# Reading a nanobody interface on a nucleotidyl transferase domain

Our target is a polymerase nucleotidyl transferase domain-containing protein from Chloroflexota, possibly just one domain of it: MNFDQIRQFAPQLFKIAQKYGILKIYVFGSIARGNSTLQSDVDFLVEMQEGRSLFGIAGFGYEAEKLLGIRVDVVPLSTLVHINDQEFVVNIQKEAIAL

Our starting binder is a nanobody: QVQLQESGGGLVMTGGSLRLSCAVSGRTSGIDAIAWFRQAPGKEREFVSGMILSNGKTYSADSVKDRFTISRDKTKNTVYLQMNSLKPEDTAVYYCAALVLRLSRRSELPGYISYWGQGTQVTVSS

Predicted complex (target, then binder):
């Protein structure tokens, strides 16, 4: 699955995100770089509404996987703050594409 | 490679109680949270109650917070949902979910993946 195919699901993904307290969705990884395969996971970077618990990530991940028919990894933006390798963090932020 | 198995569902009268169990097996290191969700026929799956395993802090949906209690037995790797004062609107398939922090193989960025059980039916009759 490529980025253009995922973008076609954006309205449905935004509905799911709203249900679980997710404000913004970005795609990163192989799909964002344009080198995905049919076996590629979808890597989402998400901005959680302040005060929301991690349980929304489970709900979003489940419904996104059912919608897309492929495995989904979900990374909250807050986890980037805890990564020591700042060059790595900057590279992820540069490649991420907003839906 | 986390496996979840729910049990304890069944038929119960309005006002009754049930205790659901979620047995967790496989690679249980790295589980950050365990939660219960439910899905009634024709409705979307919704959050019921969850626990952060590192500190034991619990959260429940407003509709159940005074009736349902989540708890954990660390020695059995089991999480429970005690459901009291059951109502017909509590009728649903109840799912246990585990939220696991792991590195993405492609980006080496820590991310969450969720594992789910197959569900257990709870039916509340009037």
């Amino acid at each position: 699955m490529n980025f253009d195919q995922i973008r076609q699901f954006a309205p449905q993904l935004f509905k799911i995100a709203q249900k679980y307290g997710i404000l913004k969705i970005y795609v990163f990884g192989s799909i964002a770089r344009g080198n995905s395969t049919l076996q590629s996971d979808v890597d989402f970077l998400v901005e959680m509404q302040e005060g929301r618990s991690l349980f929304g990530i489970a709900g979003f991940g489940y419904e996104a996987e059912k919608l897309l028919g492929i495995r989904v990894d979900v990374v909250p933006l807050s986890t980037l703050v805890h990564i020591n390798d700042q060059e790595f963090v900057v590279n992820i932020q540069k490649e991420a594409i907003a839906l | 490679q986390v496996q979840l198995q729910e049990s304890g569902g069944g038929l119960v009268m309005t006002g009754g109680s049930l205790r659901l169990s979620c047995a967790v097996s496989g690679r249980t290191s790295g589980i950050d949270a365990i939660a219960w969700f439910r899905q009634a026929p024709g409705k979307e799956r919704e959050f019921v109650s969850g626990m952060i395993l590192s500190n034991g802090k619990t959260y429940s949906a407003d509709s159940v917070k005074d009736r349902f209690t989540i708890s954990r037995d660390k020695t059995k790797n089991t999480v429970y949902l005690q459901m009291n004062s059951l109502k017909p609107e509590d009728t649903a398939v109840y799912y246990c979910a585990a939220l696991v922090l792991r590195l993405s193989r492609r980006s080496e960025l820590p991310g969450y993946i969720s594992y789910w059980g197959q569900g257990t039916q709870v039916t509340v009759s009037s």

Numbering runs sequentially along each chain, with no antibody scheme. Everything we see, structures and outcomes alike, is computed from models of the interface rather than measured.

Let's begin with the site. The target presents a helical face running from Leu54 to Tyr62, and the binder surrounds its Phe55 with Ala33, Ala35, Phe47, Ile52 and Tyr59. Next door, the binder's CDR3 reaches the target's strand around Asp73 and a hydrophobic patch around Phe28 and Phe88. At each step we compare a variant with the parent sequence, meaning the best design so far.

## L99V/R105Y/I113R

These CDR3 swaps give a predicted gain and become the parent sequence. Ile113 only grazed the target, whereas Arg113 forms salt bridges with the target's Asp41 and Asp73, despite lying against its positive Arg71. Meanwhile, Val99 loosens the contact with the helix, and Tyr105 gives up Arg105's bridge to the target's Asp41. The new charge pairing is the likeliest benefit, though the swaps arrive together.

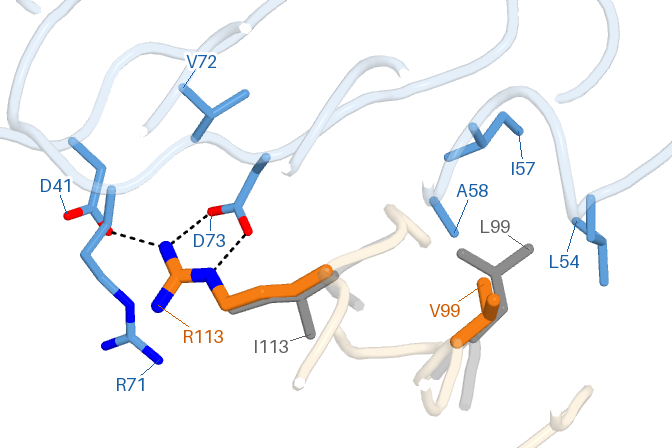
I113R and L99V near the target's Asp41, Asp73 and Leu54, with old side chains gray, new ones orange and target residues blue. Here and below, any dashes link polar atoms that lie close in one sampled model; the description keeps to bonds found in a majority of the models.

## Y112I/R113I

Here the predicted loss is large, and the parent sequence stays. Tyr112 rested on the target's Leu54, Ile57 and Pro76, with a backbone hydrogen bond to Val74. With both that ring and Arg113's charge gone, the binder cannot be placed reliably, so we have no new contacts to read.

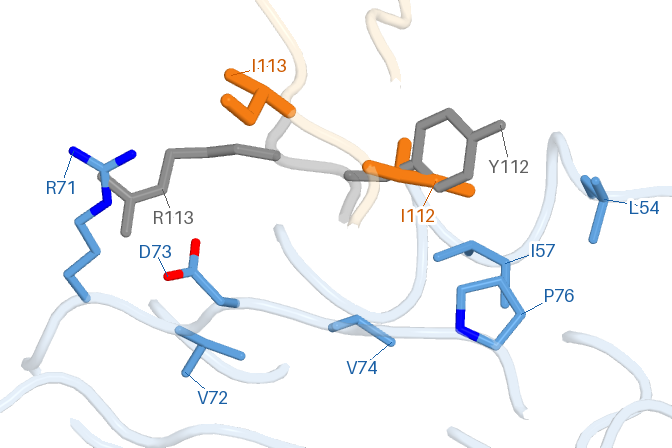
Y112I and R113I with the target's Leu54, Ile57, Asp73 and Pro76.

## S107D/G111A

This pair ranks higher and is carried forward. Ala111 sets its methyl against the target's Asp73, where glycine merely brushed Val74 and Val75; position 107 stays off the target. Elsewhere in CDR3, Ser104 gains a hydrogen bond to that same aspartate, and Tyr105 settles on the target's Phe28 and Gly29. Perhaps the loop is better shaped overall.

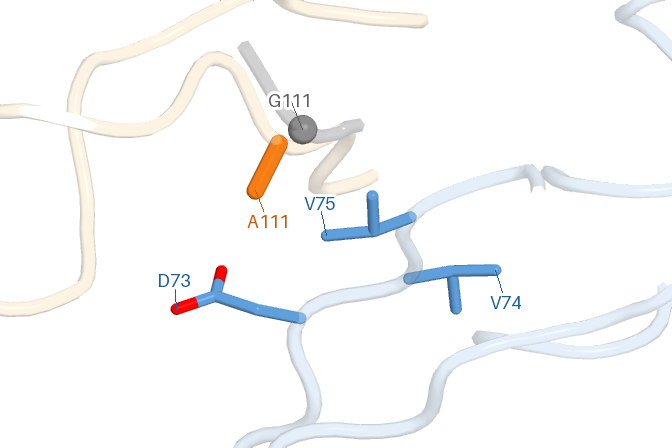
G111A beside the target's Asp73, Val74 and Val75.

## I34M/E108G

The combination is computed to be unfavorable, so we drop it. Position 34, in CDR1, hardly reaches the target's Phe55 either way. Gly108 loses the glutamate's contact with the target's Phe88, which the binder's Asp107 picks up, and the contacts just gained by Ser104 and Tyr105 disappear. That points tentatively to a rearranged loop.

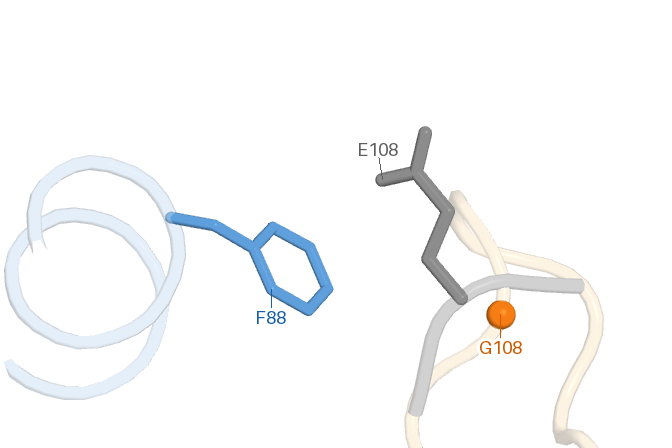
E108G next to the target's Phe88.

## V99L/R113I

Reverting these positions ranks far lower than the parent sequence. Leu99 regains the target's Ile57, but Ile113 cannot pair with its Asp41 and Asp73, and the binder's Ser114 loses a backbone hydrogen bond to the target's Arg71. Extra hydrophobic contact apparently does not repay the lost polar ones.

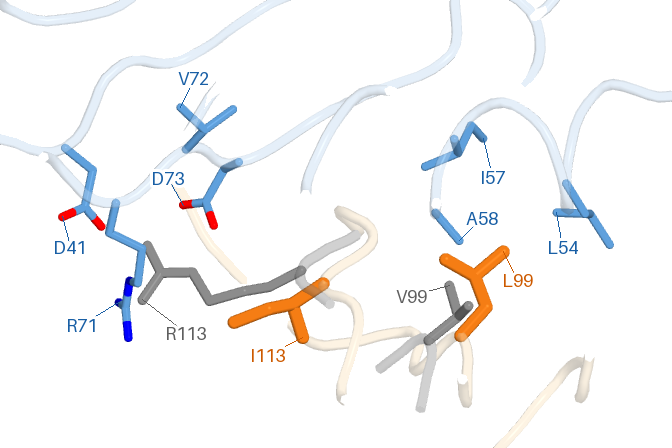
R113I and V99L with the target's Asp41, Asp73 and Ile57.

## A33G/V99L/Y105G/R113I

We see a large predicted loss and keep none of these swaps. Tyr105 covered the target's Phe28, Phe88 and Ile92 and hydrogen-bonded to Glu95; glycine does none of that. Gly33 retreats from the target's Leu54 and Phe55, Leu99 adds no new partner, and Ile113 again lacks the salt bridges. With so much removed, we cannot apportion the blame.

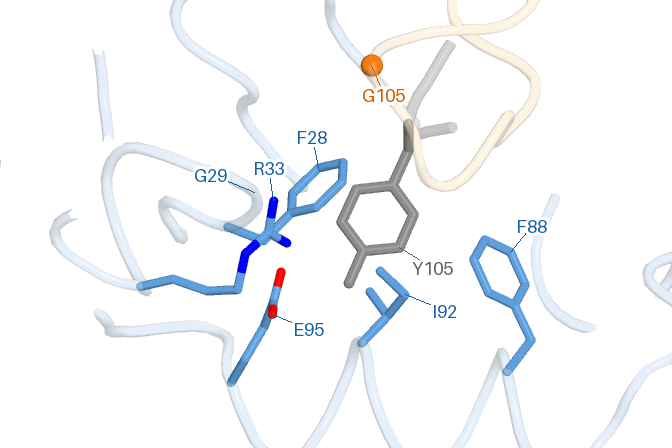
Y105G at the target's Phe28, Phe88, Ile92 and Glu95.

## S104G/Y105P/P110I/R113F

This variant ranks far lower and is set aside. The whole binder shifts: Phe113 lies on the target's Ala58, Gly59 and Tyr62, away from the aspartates, while framework residues Phe37 and Arg45 lose their packing on that helix. Gly104 and Pro105 leave the target, and Ile110 meets its Asp73. New hydrophobic contacts can evidently come at the expense of old ones.

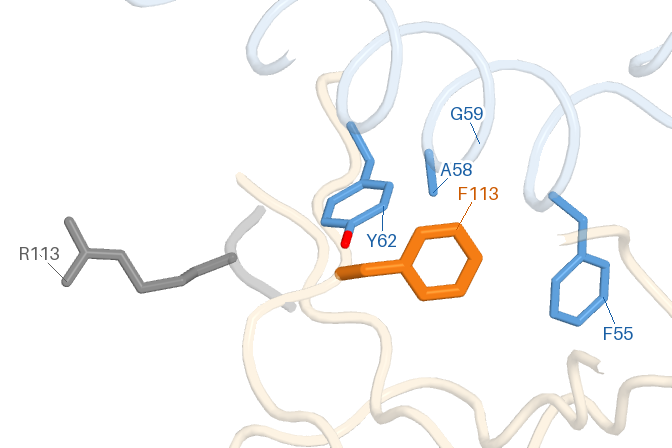
R113F near the target's Ala58, Gly59 and Tyr62, with the old binder laid onto the new pose.

## S104L/R106Y/E108G

The ranking is essentially unchanged, and so is our parent sequence. Leu104 trades a hydrogen bond to the target's Asp73 for packing against it. Tyr106 contacts nothing consistently but removes a positive charge near the target's Arg33, and Gly108 lets go of its Phe88. Small benefits and costs may be cancelling.

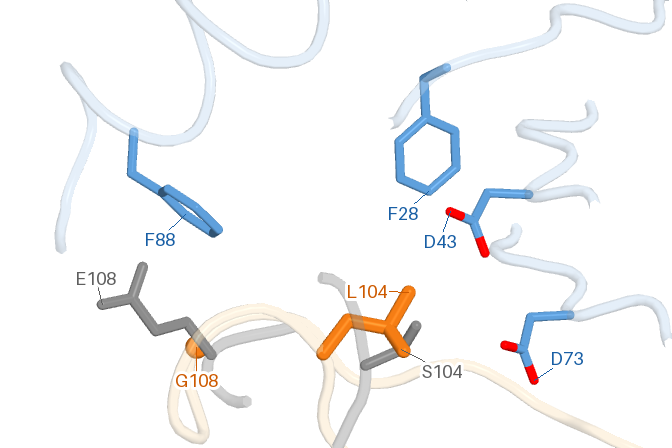
S104L and E108G with the target's Asp43, Asp73 and Phe88.

## V99L/S114R

This step is computed to be strongly unfavorable, and the parent sequence stands. Leu99 reaches the target's Ile57, and Arg114 gains a salt bridge to its Glu65 and a hydrogen bond to its Val72 backbone. But look at what goes: serine's backbone bond to the target's Arg71, the binder's Arg102 and Ser104 links to Asp73, and its Glu44 bridge to Lys19. The long side chain may be displacing the binder.

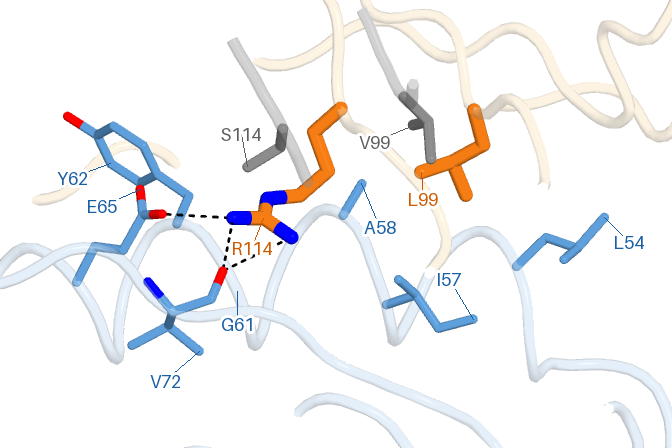
S114R and V99L near the target's Ile57, Glu65 and Val72.

## S29D/D32A/S104L/R106Y

Together these bring a predicted gain and give us a new parent sequence. In CDR1, position 29 stays off the target and position 32 just skims its Leu54. Leu104 only brushes the target's Asp43 and Asp73, while Tyr106 again removes the repulsion with its Arg33. The CDR3 pair was neutral alongside E108G, so keeping Glu108 or changing CDR1 may make the difference. The contacts don't settle it.

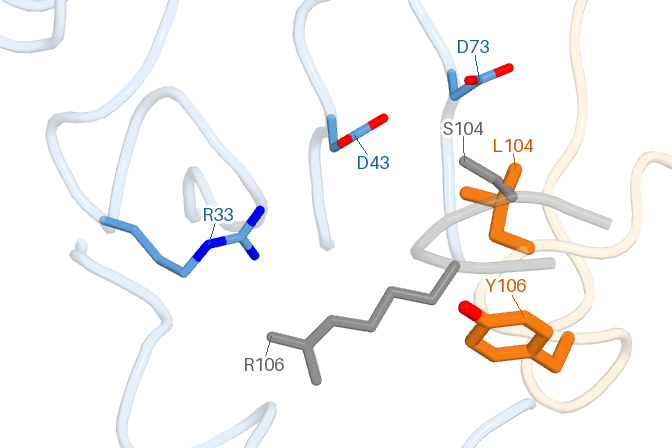
S104L and R106Y with the target's Arg33, Asp43 and Asp73.

## I34M/L101D

These swaps rank level with the parent sequence and are not kept. Met34, like isoleucine, is marginal to the target's Phe55, and CDR3 position 101 has no lasting partner. The target's Ile92 passes from the binder's Tyr105 to its Leu109, with no apparent consequence.

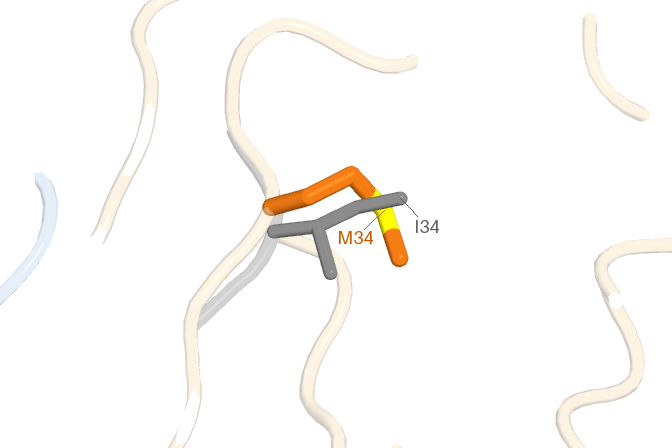
I34M, with no target residue close enough to draw.

## I34M/N55D

Again there is no predicted change, and we retain the parent sequence. Met34 remains peripheral, and the binder's position 55, in CDR2, is off the target as either asparagine or aspartate. A charge added there seems to have nothing to act on.

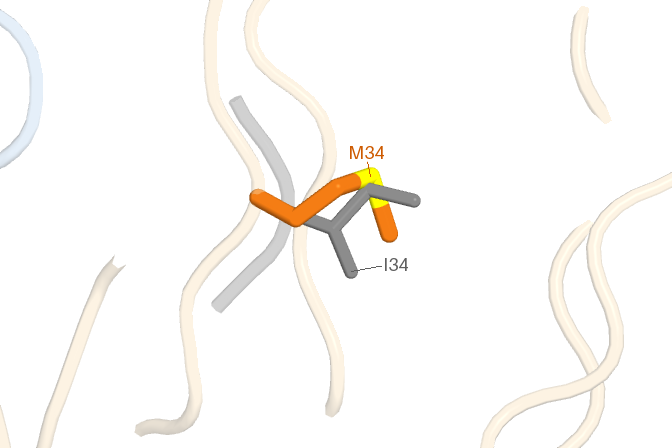
I34M, shown without target residues because none is near enough.

## I34W/Y105S/E108F/R113N

The result is a large predicted loss, so nothing carries forward. Asn113 hydrogen-bonds to the target's Asp73 but offers no charge for salt bridges. Ser105 abandons the target's Phe28, Phe88 and Ile92, and Phe108 also loses Phe88. Trp34 adds no real contact, while the binder's Ala33 and Val99 come away from the helix.

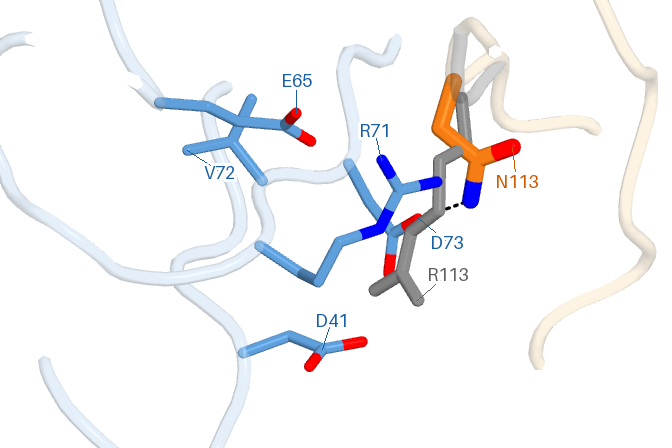
R113N among the target's Asp41, Arg71 and Asp73.

## I34M/L101D/E108G

This trio is computed to be neutral and leaves the parent sequence in place. Positions 34 and 101 remain largely uninvolved. Gly108 loses the target's Phe88 but also sheds a negative charge near its Asp85, and the binder's Arg102 gains a bridge to the target's Asp41. Since I34M/E108G was a predicted loss earlier, its effect seems to depend on the surrounding sequence.

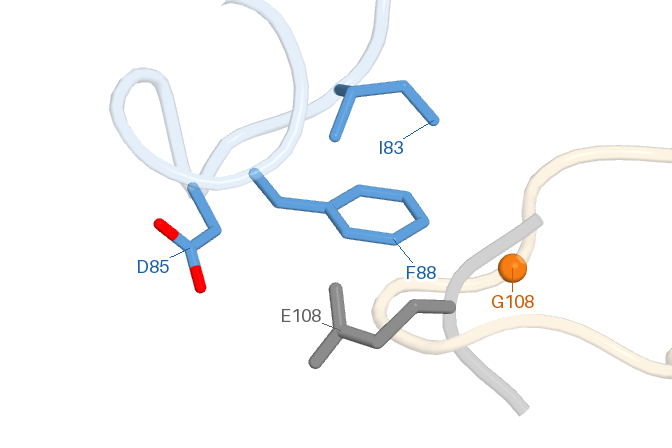
E108G near the target's Ile83, Asp85 and Phe88.

## I34V/R113T

The pair ranks lower and is discarded. Val34 is as peripheral as isoleucine. Thr113 hydrogen-bonds to the target's Arg71 and Val72 backbone but forfeits the salt bridges, although the binder's Arg102 picks up the one to Asp41. These substitutes may explain why the loss is milder than in other variants that replace Arg113.

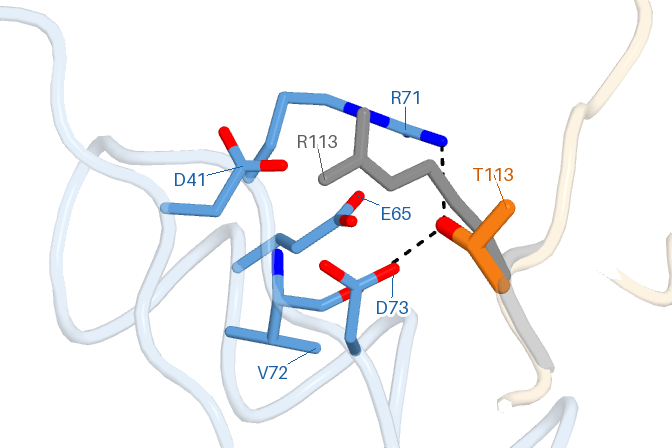
R113T with the target's Asp41, Arg71, Val72 and Asp73.

## R102H/L109T/S114E

These CDR3 swaps are computed to be strongly unfavorable, and we pass on them. His102 reduces the salt bridge with the target's Asp73 to a hydrogen bond, and Thr109 reaches its Ile83 but loses Phe28. Glu114 gives up the backbone bond to the target's Arg71 and extends toward Gly61 and Tyr62, bringing its charge near Glu65. Long side chains of either charge at 114 have now accompanied large predicted losses, which suggests size matters.

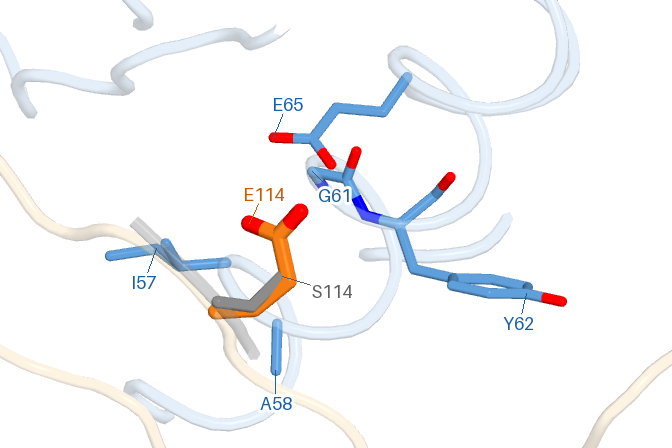
S114E along the target's Ala58, Gly61, Tyr62 and Glu65.

## I34L/G50A

Modest as they look, these swaps rank far lower and are not adopted. Leu34 slips out of contact, while Ala50, in CDR2, presses on the target's Phe55 where glycine barely reached it. The methyl may crowd the pocket holding that ring, though the contacts alone don't explain so large a loss, and Leu34 could contribute.

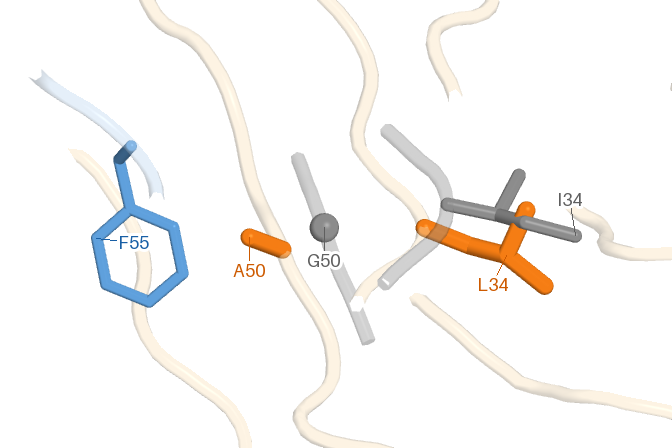
G50A and I34L around the target's Phe55.

## D107G/E108K/P110I/S114A

The ranking holds steady, so the parent sequence remains. Lys108 turns repulsion with the target's Asp85 into a salt bridge, Ile110 loosens the contact with its Thr79, and Gly107 stays clear. Ala114 preserves serine's contact with the target's Ala58 and the backbone bond to Arg71, consistent with a small residue being enough there.

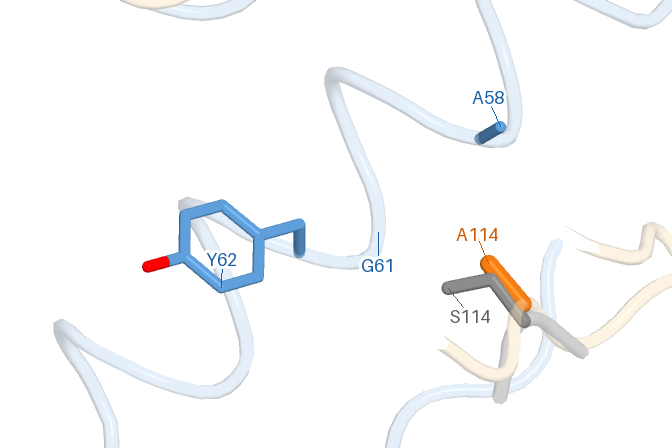
S114A beside the target's Ala58, Gly61 and Tyr62.

## What this target asks of a binder

The best design combines L99V/R105Y/I113R, S107D/G111A and S29D/D32A/S104L/R106Y. It ranks far higher than the start and has a confidently predicted interface: QVQLQESGGGLVMTGGSLRLSCAVSGRTDGIAAIAWFRQAPGKEREFVSGMILSNGKTYSADSVKDRFTISRDKTKNTVYLQMNSLKPEDTAVYYCAAVVLRLLYYDELPAYRSYWGQGTQVTVSS

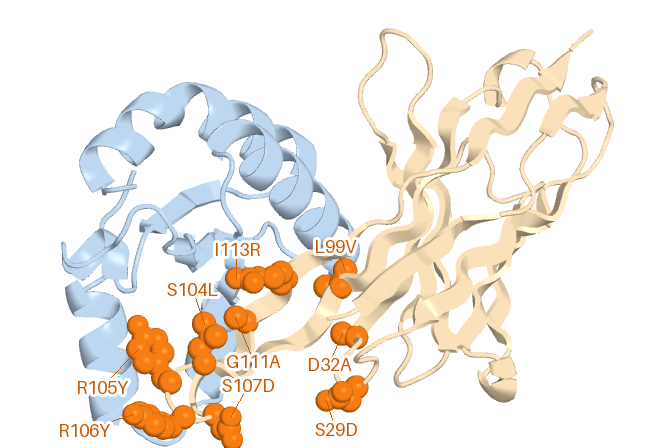
The final complex, target pale blue and binder pale orange, with side chains that differ from the start as orange spheres.

So what do the predictions favor? Above all, positive charge facing the target's Asp41 and Asp73, supplied by the binder's Arg113 with support from Arg102. Every variant that replaces Arg113 ranks lower, though each carries other swaps too.

They also favor hydrophobic cover. The binder's Tyr105 and Leu109 sit on the target's Phe28 and Phe88, while its Tyr112 and Val99 meet the helix around Leu54. The target's Phe55 is held by the binder's Phe47, Ile52 and Tyr59, with room left by small residues at 33, 35 and 50. Framework residues Phe37, Arg45 and Trp116 complete the hold on that helix.

The binder's positions 55, 101, 107 and 108 look more forgiving. The predictions argue against uncharged residues at 113, long side chains at 114, removing the rings at 105 or 112 and, more tentatively, enlarging Gly50. A new contact seems worth having only if the existing ones survive it.